# Designing an antibody Fv against an HTH MarR-type protein

The target is an HTH marR-type domain-containing protein from the Terrabacteria group, possibly just one domain of it.

Target sequence: MMLEEEMLRSYINMSANIKENRLLSDLSFNEIMVMNLIVEEEMSFKELQNRLNILKSQLNRIINDLKNKSLIETYIPLDDKRKLMIKKGSNIALYFKEHEKMLKLMSLVKKELGENDFKKLIELLNKTTSVIKGVEND

Starting Fv, numbered sequentially along each chain: VH: EVKLQESGPSLVKPSQTLSLTCSVTGDDISLHLSSWIRQFPGNRLEYMGFVFFFDFQDYNPSLKSRISITRDTSKNQYYLDLNSVTTEDTAVYYCANDANLYWGQGTTVTVSS VL: DIELTQSPATLSVTPGNSVSISCRASQSLVGSKGNNKVFWYQQKSHESPRLLIKYGHELESGIPSRFSGSGSGTDFTLSINSVETEDLAVYFCQQEKASPWTFGGGTKLEIK

Here is the predicted structure of the unmutated complex.
């Protein structure tokens, strides 16, 4: 089997197994991504859309679902009525509970691989992402 | 084996600040919600709040701005500060982590003049 | 705040008999995937609480199988089949559906 095929199969298998671990999760990956971006500092809708590189309709759906879970709040700043801001909501603990589960999973993977191999994996994933982004821009 | 141990004063005067430390061994607190829970006379339990990654905190609104939960991951410790205490804050204080799987033994704090 | 009402406040039971402890919530504790955000704890005299049941039904590792949890929505039950003398404790339910997370008032199980 070619290494390119092995890589694609390994990625698909890893993704499917991470997804299975999250079948009972209250939050989708896209919801986790939004929460991860806004947890430290609120962001505008446009800024979120740009960071996530998704359609406006997709982000609208994610924002509405998160509002229904009280995970975020939205407002329009007094000084710019065209700007919709997204900030964390009163039930933010639900997000942190989900994040804790993922950190525990990653901690188990780190323990099994060893710290040096785990660091190397992170480095290689980041390099792979940079290559993929370069192709999309071309 | 994960162990949590509360430490701090057993007697605090009204209007003072109650300060407690939770020392954790056997696990890295940076991976867990680090919580404080108290138990009043008569067994009633109250979830006070937690600290987690990026030092984000979530507090019970009943404690308003009186509470602060912080941590020092280099010491594997986290802390409770409760300002302007009254006799109604007399309770056993527990630290807990890992979805309340691990609890300290609790420390009794009496607020009395 | 979501209020949790436990009943009865006190139970007295002969060893070998079974008991059920009720926890009723002021709001639904069902999460977006149908999971129940309910947890049960045992607290023996002079000890800290011990986690028994997660998500309303999942037995925590190391807990005897005579303990079980059931229910959905707003009504949840902790059952102890064939109570043993070591089960003398106060039992609490807790919700993690909405902040602030809250506990029930407790149910004292007495062995007679």
């Amino acid at each position: 089997m070619m290494l390119e095929e092995e890589m694609l199969r390994s990625y698909i298998n890893m993704s499917a197994n991470i997804k299975e671990n999250r079948l009972l999760s209250d939050l989708s990956f896209n919801e986790i991504m939004v929460m991860n971006l806004i947890v430290e500092e609120e962001m505008s809708f446009k800024e979120l859309q740009n960071r996530l590189n998704i359609l406006k309709s997709q982000l609208n759906r994610i924002i509405n679902d998160l509002k229904n879970k009280s995970l975020i709040e939205t407002y329009i700043p007094l000084d710019d009525k065209r700007k919709l801001m997204i900030k964390k909501g009163s039930n933010i603990a639900l997000y942190f509970k989900e994040h804790e589960k993922m950190l525990k999973l990653m901690s188990l993977v780190k323990k099994e691989l060893g710290e040096n191999d785990f660091k190397k994996l992170i480095e290689l994933l980041n390099k792979t992402t940079s290559v993929i982004k370069g192709v999309e821009n071309d | 084996e994960v162990k949590l141990q509360e430490s701090g004063p057993s007697l605090v005067k009204p209007s003072q600040t109650l300060s407690l430390t939770c020392s954790v061994t056997g696990d890295d607190i940076s991976l867990h919600l680090s919580s404080w829970i108290r138990q009043f006379p008569g067994n009633r339990l109250e979830y006070m709040g937690f600290v987690f990654f990026f030092d984000f905190q979530d507090y019970n609104p009943s404690l308003k701005s009186r509470i602060s939960i912080t941590r020092d991951t280099s010491k594997n410790q986290y802390y409770l500060d409760l300002n302007s205490v009254t006799t109604e804050d007399t309770a056993v204080y527990y630290c807990a982590n890992d979805a309340n799987l691990y609890w300290g033994q609790g420390t009794t704090v009496t607020v009395s003049s | 705040d979501i209020e949790l009402t436990q009943s009865p406040a006190t139970l007295s039971v002969t060893p070998g008999n079974s008991v059920s402890i009720s926890c009723r919530a002021s709001q639904s504790l069902v999460g977006s995937k149908g999971n129940n955000k309910v947890f049960w704890y045992q607290q023996k005299s002079h000890e800290s609480p011990r986690l028994l049941i997660k998500y309303g039904h999942e037995l925590e590792s190391g807990i005897p199988s005579r303990f079980s949890g059931s229910g959905s929505g707003t009504d949840f039950t902790l059952s102890i089949n064939s109570v043993e003398t070591e089960d003398l404790a106060v039992y609490f339910c807790q919700q993690e559906k909405a902040s602030p997370w809250t506990f029930g008032g407790g149910t004292k199980l007495e062995i007679k």

All structures here, and all verdicts on whether a change helps or hurts binding, come from computation rather than measurement.

## The light chain near Asp26 and Lys101

The first candidate, L:K33N, is predicted to be tolerated. (H: and L: mark the binder's heavy and light chains; unprefixed residues are the target's.) In CDR-L1, L:Lys33 lies against Leu24 and Ser25 of a target loop. The shorter asparagine hydrogen-bonds to the Ser25 backbone and rests against Ser25 and Asp26, while L:Ser32 gains a hydrogen bond to Lys69. This looks like an even trade, and the starting design remains the reference, the best design so far.

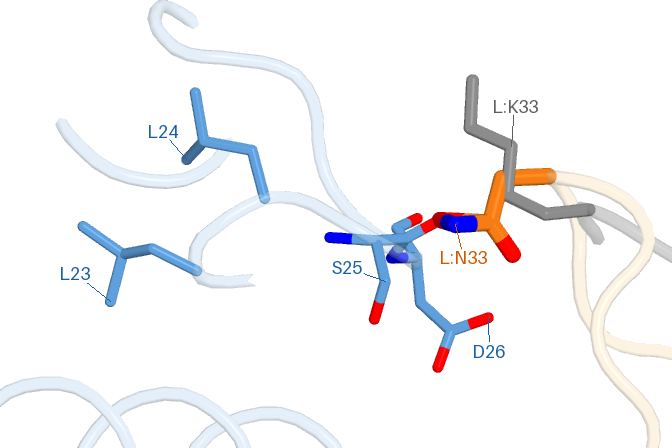
L:K33N beside Leu24, Ser25 and Asp26, with the old side chain gray, the new one orange and target residues blue. In every panel, a dashed line is a polar contact in that particular model; the text goes by what most predictions agree on, which may be fewer bonds.

With L:Y55H, in CDR-L2, computed binding stays about level. The tyrosine hydrogen-bonds to Lys101, whereas the smaller histidine keeps no stable contact with the target. Elsewhere, H:Phe56 shifts from Lys88 and Ile92 toward Val39 and Glu40. The bond to Lys101 seems to be worth little, and the reference is unchanged.

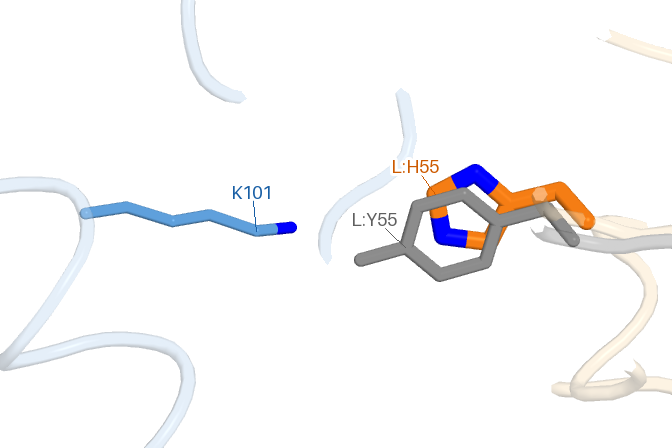
L:Y55H shown with Lys101.

## Around Phe96 and Asp26

H:F50Y is predicted to impair binding severely. H:Phe50, in CDR-H2, sits against Ala93 and Phe96, a nonpolar patch on a target helix. The tyrosine version yields no reliable model of the complex, so there are no new contacts to inspect. Plausibly the added hydroxyl lacks either room or a hydrogen-bonding partner, which makes it costly to bury. The phenylalanine stays.

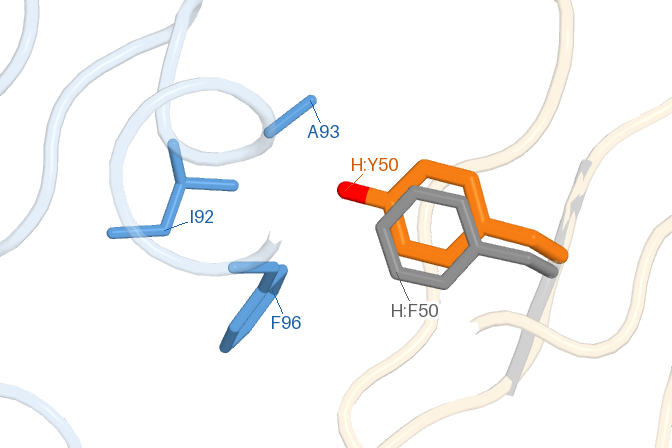
H:F50Y next to Ile92, Ala93 and Phe96.

Computed binding goes down sharply with L:K37V. This CDR-L1 lysine forms a salt bridge with Asp26, and with valine in its place the binder cannot be positioned on the target with any certainty. Valine is uncharged, short and branched near the backbone, so it may simply fail to reach across the interface, though this candidate alone cannot separate reach from charge. The change is dropped.

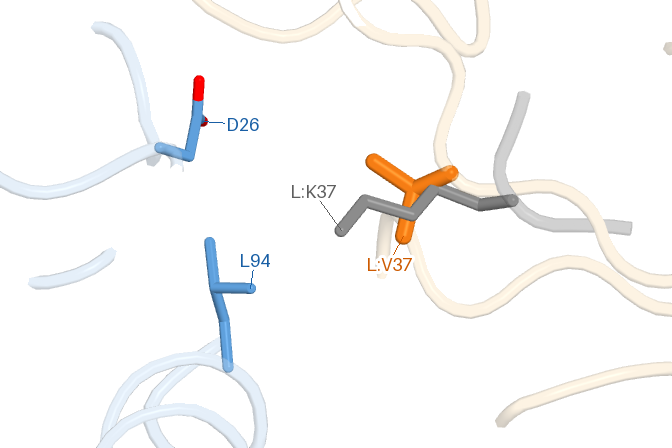
L:K37V with Asp26 and Leu94.

H:F52Y is predicted to improve binding. The CDR-H2 phenylalanine lies against Phe96, His99, Glu100 and Leu103. Tyrosine gives up Leu103 but keeps the rest, and adds hydrogen bonds to His99 and the Glu100 backbone. Nearby, H:Phe53 loses Val39 and Phe96, while H:Phe56 trades Lys88 for Val39 and Glu40. The same hydroxyl was added at H:50, but here it has polar partners available, which probably explains the difference. This candidate becomes the reference.

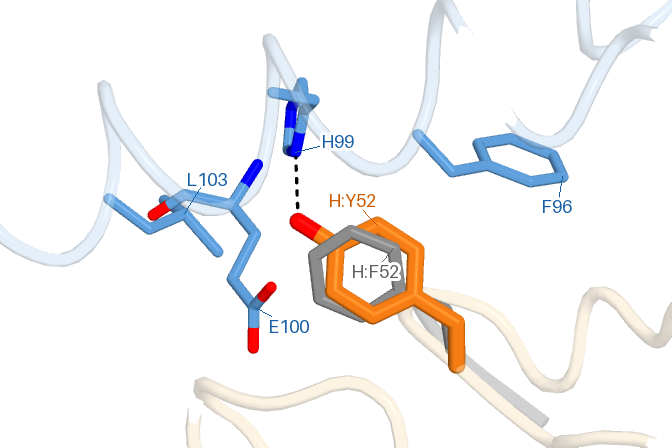
H:F52Y among Phe96, His99, Glu100 and Leu103.

## The light chain at Lys101, Lys69 and Asn91

L:Y55W ranks about the same as the new reference. Tryptophan loses the tyrosine's hydrogen bond and only grazes Lys101, while the backbone of L:Ser32 picks up a hydrogen bond to Asp26. The larger ring evidently finds little extra surface to use, and it is not adopted.

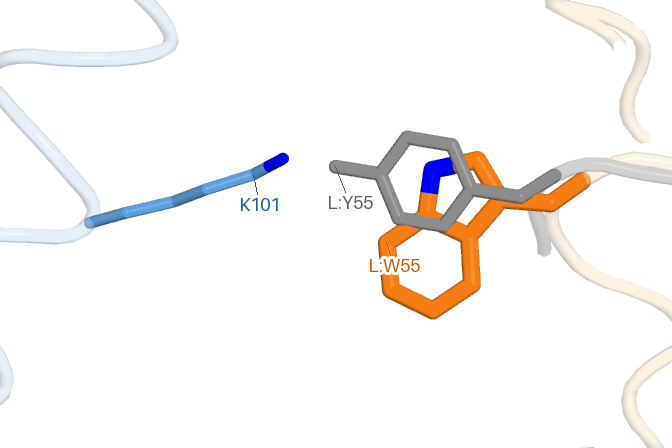
L:Y55W alongside Lys101.

L:S32D is expected to leave affinity essentially unchanged. In the reference, this CDR-L1 serine hydrogen-bonds to Lys69 and the Asp26 backbone. Aspartate forms a salt bridge with Lys69 and stays against Asp26, now bonding to it through its own backbone. However, it also brings a negative charge close to Glu31. Attraction and repulsion may cancel, and serine is retained.

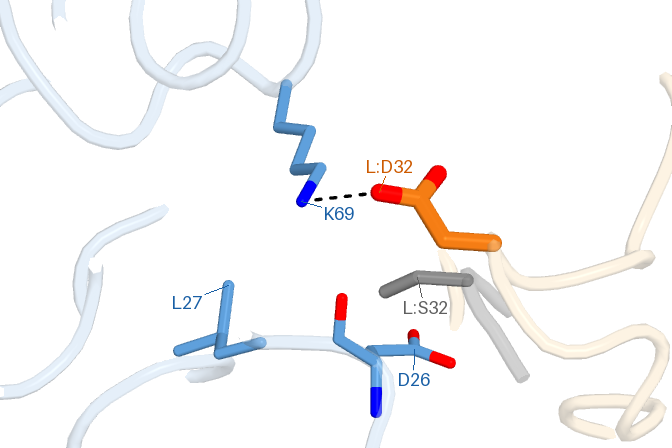
L:S32D with Asp26, Leu27 and Lys69.

In CDR-L3, L:A98S is predicted to be neutral. Alanine makes only glancing contact with Asn91, and serine does the same. A hydroxyl that forms no new bond to the target has little to offer, so the reference stands.

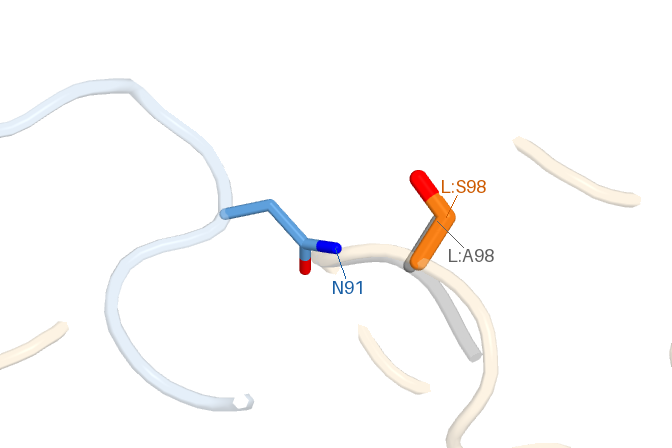
L:A98S near Asn91.

Computed binding holds steady with L:Y55F. Removing the hydroxyl removes the hydrogen bond to Lys101 and leaves the ring just brushing that residue; the L:Ser32 backbone again bonds to Asp26. With histidine, tryptophan and phenylalanine all ranking like tyrosine, that hydrogen bond to Lys101 appears dispensable, perhaps because water serves a flexible lysine equally well. The reference keeps its tyrosine.

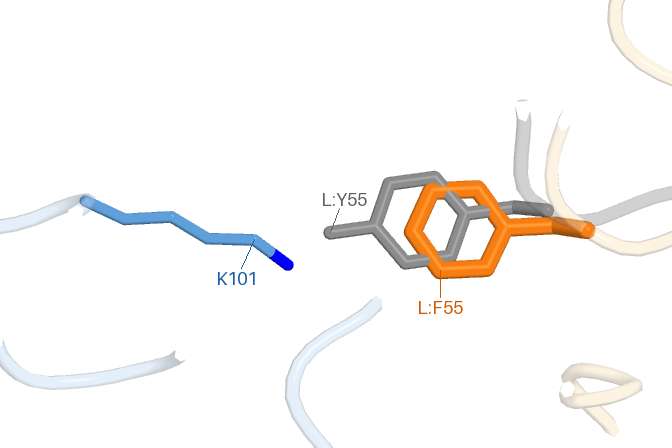
L:Y55F facing Lys101.

## Glu100 and the Leu24–Asp26 loop

H:Y52Q is expected to reduce affinity greatly. The tyrosine combines ring contacts to Phe96, His99 and Glu100 with hydrogen bonds to His99 and the Glu100 backbone. With glutamine, no dependable bound structure emerges. Glutamine can hydrogen-bond too, but it is flexible and has no broad, flat face. Since phenylalanine also supports a modelled complex, the ring is probably the foundation here and the hydroxyl a bonus. Tyrosine stays.

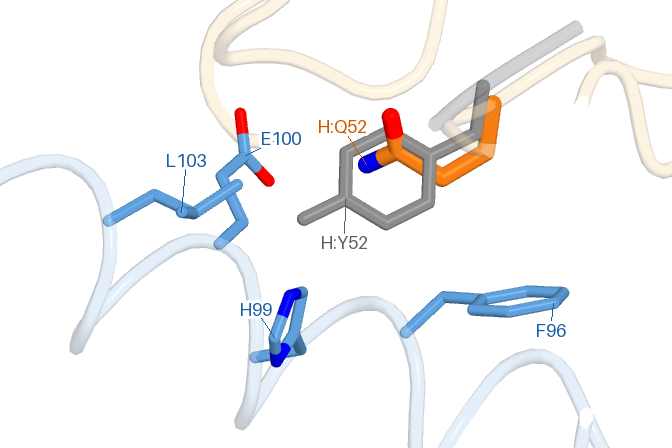
H:Y52Q with Phe96, His99, Glu100 and Leu103.

L:N35L makes no appreciable difference to predicted binding. The CDR-L1 asparagine lightly touches Leu24 and Asp26, and leucine makes similarly faint contact with Ser25. The backbone bond from L:Ser32 to Asp26 shows up here too. Extra hydrophobicity presumably earns little where the side chain hardly meets the target, and the change is set aside.

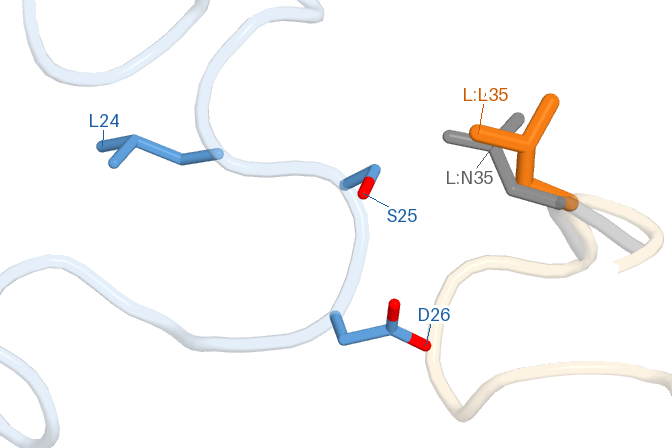
L:N35L beside Leu24, Ser25 and Asp26.

H:D98H, in CDR-H3, is predicted to be tolerated. The aspartate has mixed surroundings, with a salt bridge to Lys104 but the like-charged Glu100 close by. Histidine loses both interactions and only skims Glu100. In the light chain, L:Lys33 gains contact with Leu24 and the L:Ser32 backbone bonds to Asp26. Relief of the repulsion may offset the lost salt bridge, and the aspartate remains in the reference.

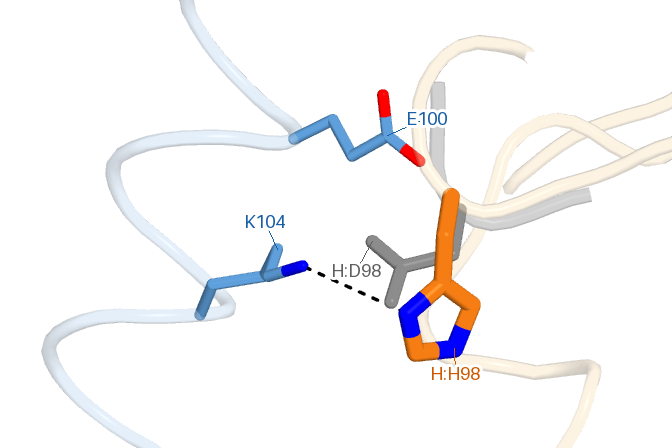
H:D98H with Glu100 and Lys104.

Computed binding goes up with L:K37Y. In the current reference, the lysine pairs with Asp26 but also sits near the positively charged Lys101. Tyrosine gives up the salt bridge, removes that repulsion and lies against both Asp26 and Leu94. Around it, L:Tyr55 settles against Lys101, and L:Ser32 swaps its bond to the Asp26 backbone for bonds to that residue through its own side chain and backbone.

So a positive charge is not required at L:37. Read together with valine, the result suggests that the position needs a side chain long enough to reach the target, with a ring able to span loop and helix. The tyrosine is carried into the reference.

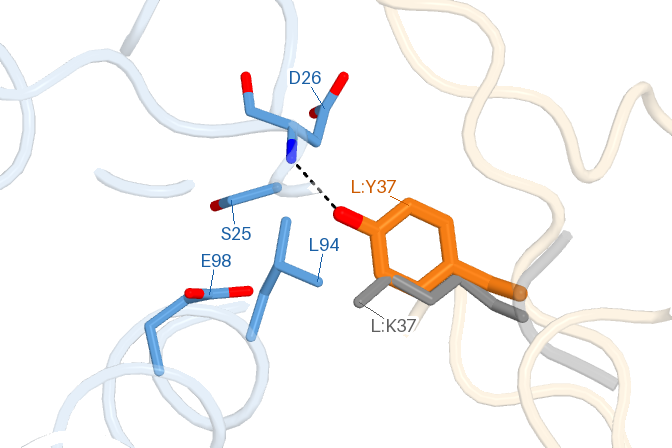
L:K37Y among Ser25, Asp26, Leu94 and Glu98.

## The edges: Glu40, Leu103 and CDR-L1

H:F54K is predicted to be advantageous. This CDR-H2 phenylalanine rests against Glu40, an acidic loop residue that is a poor match for a nonpolar ring. Lysine preserves the contact and adds a salt bridge, the likely source of the gain. Farther away, L:Lys33 makes contact with Leu24. The reference now carries this change as well.

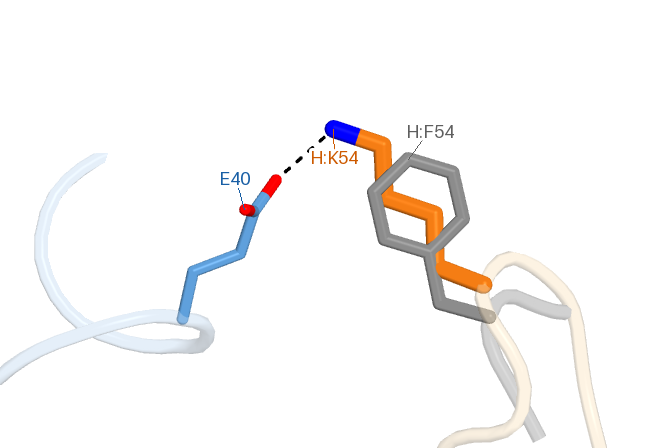
H:F54K next to Glu40.

L:V38L ranks level with the reference. Neither valine nor leucine at this CDR-L1 position makes lasting contact with the target, so a modest increase in size has nothing at the interface to act on. Valine is kept.

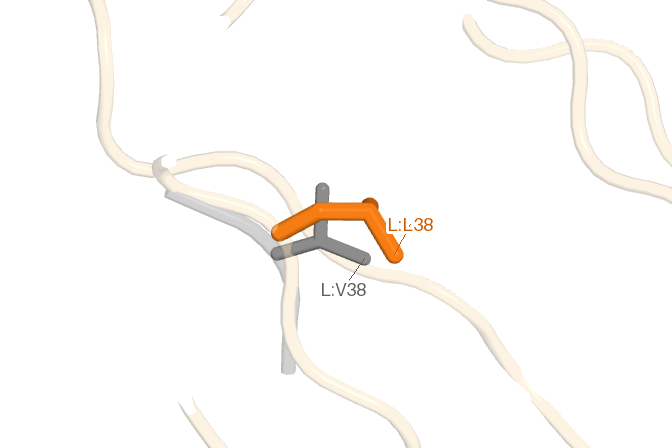
L:V38L, with no target residue near enough to be drawn.

For H:L31I, in CDR-H1, expected affinity hardly moves. Leucine loosely touches Glu100, Leu103 and Ser107, whereas isoleucine makes firmer contact with Leu103 alone. That is a reasonable hydrophobic pairing, but apparently too minor to matter, and it is not taken forward.

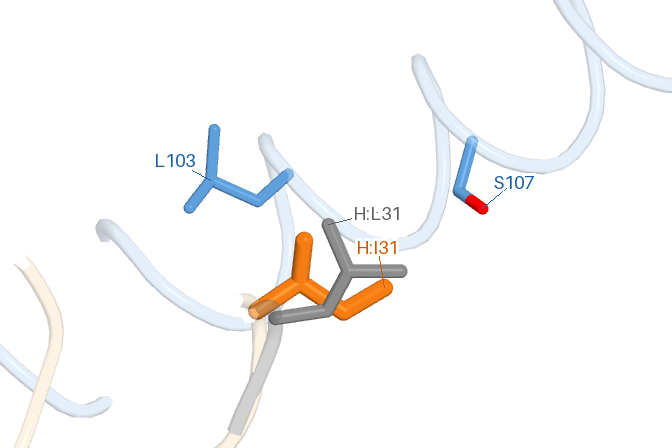
H:L31I with Leu103 and Ser107.

L:K33R is predicted to preserve binding without improving it. The lysine now lies against Leu24 and hydrogen-bonds to the Ser25 backbone. Arginine instead rests against Ser25 and Asp26 and bonds to Asp26 through its backbone, with no salt bridge despite its charge. As with asparagine, one set of loop contacts seems to substitute for another, so lysine stays.

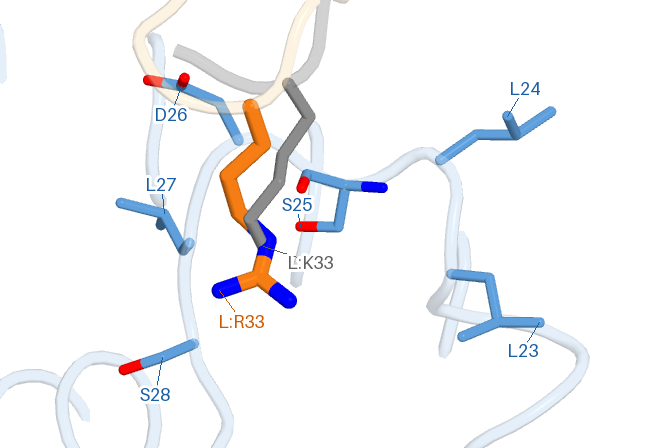
L:K33R along the target segment from Leu23 to Ser28.

## The assembled interface

The best design overall combines H:F52Y, L:K37Y and H:F54K. Its predicted binding is far better than that of the starting design, and its interface is modelled with confidence.

Final sequence: VH: EVKLQESGPSLVKPSQTLSLTCSVTGDDISLHLSSWIRQFPGNRLEYMGFVYFKDFQDYNPSLKSRISITRDTSKNQYYLDLNSVTTEDTAVYYCANDANLYWGQGTTVTVSS VL: DIELTQSPATLSVTPGNSVSISCRASQSLVGSKGNNYVFWYQQKSHESPRLLIKYGHELESGIPSRFSGSGSGTDFTLSINSVETEDLAVYFCQQEKASPWTFGGGTKLEIK

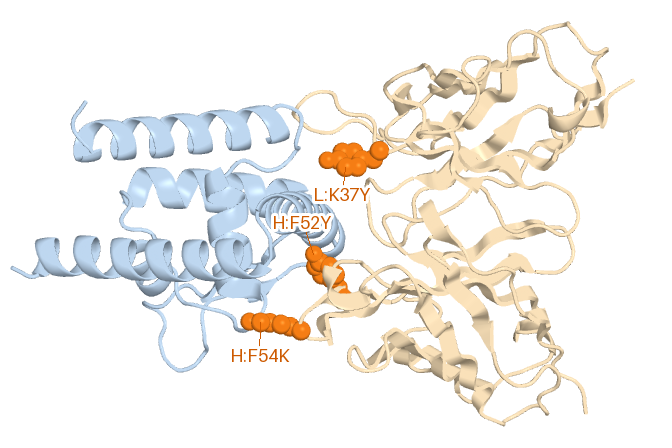
The final complex, with the target pale blue, the binder pale orange and the side chains that differ from the start as orange spheres.

## What this target wants from a binder

The predictions favor aromatic side chains against the helix running from Ala93 to Glu100. H:50 prefers phenylalanine to tyrosine over the nonpolar Ala93 and Phe96. H:52 does best with tyrosine, whose ring meets the helix while His99 and the Glu100 backbone supply hydrogen-bonding partners. At L:37 they favor a tyrosine bridging Asp26 and Leu94, and at H:54 a lysine paired with Glu40.

The final model also has H:Leu33 against Lys97 and Glu100, H:Phe56 against Val39, Glu40 and Phe96, L:Trp101 against Ala93 and Lys97, a salt bridge from L:Glu96 to Lys97, and hydrogen bonds from CDR-L3 to Asn91. Those binder residues were not varied, so their importance is untested. By contrast, L:32, L:33, L:35, L:38, L:55, L:98, H:31 and H:98 accept the changes tried with little predicted effect.

The predictions argue against adding a hydroxyl at H:50, removing the ring at H:52 or shortening L:37 to valine. They also suggest checking the neighbors of any salt bridge: those with a like charge nearby, at L:32, L:37 and H:98, show no predicted advantage over the best alternative tried, whereas the unopposed pairing with Glu40 does.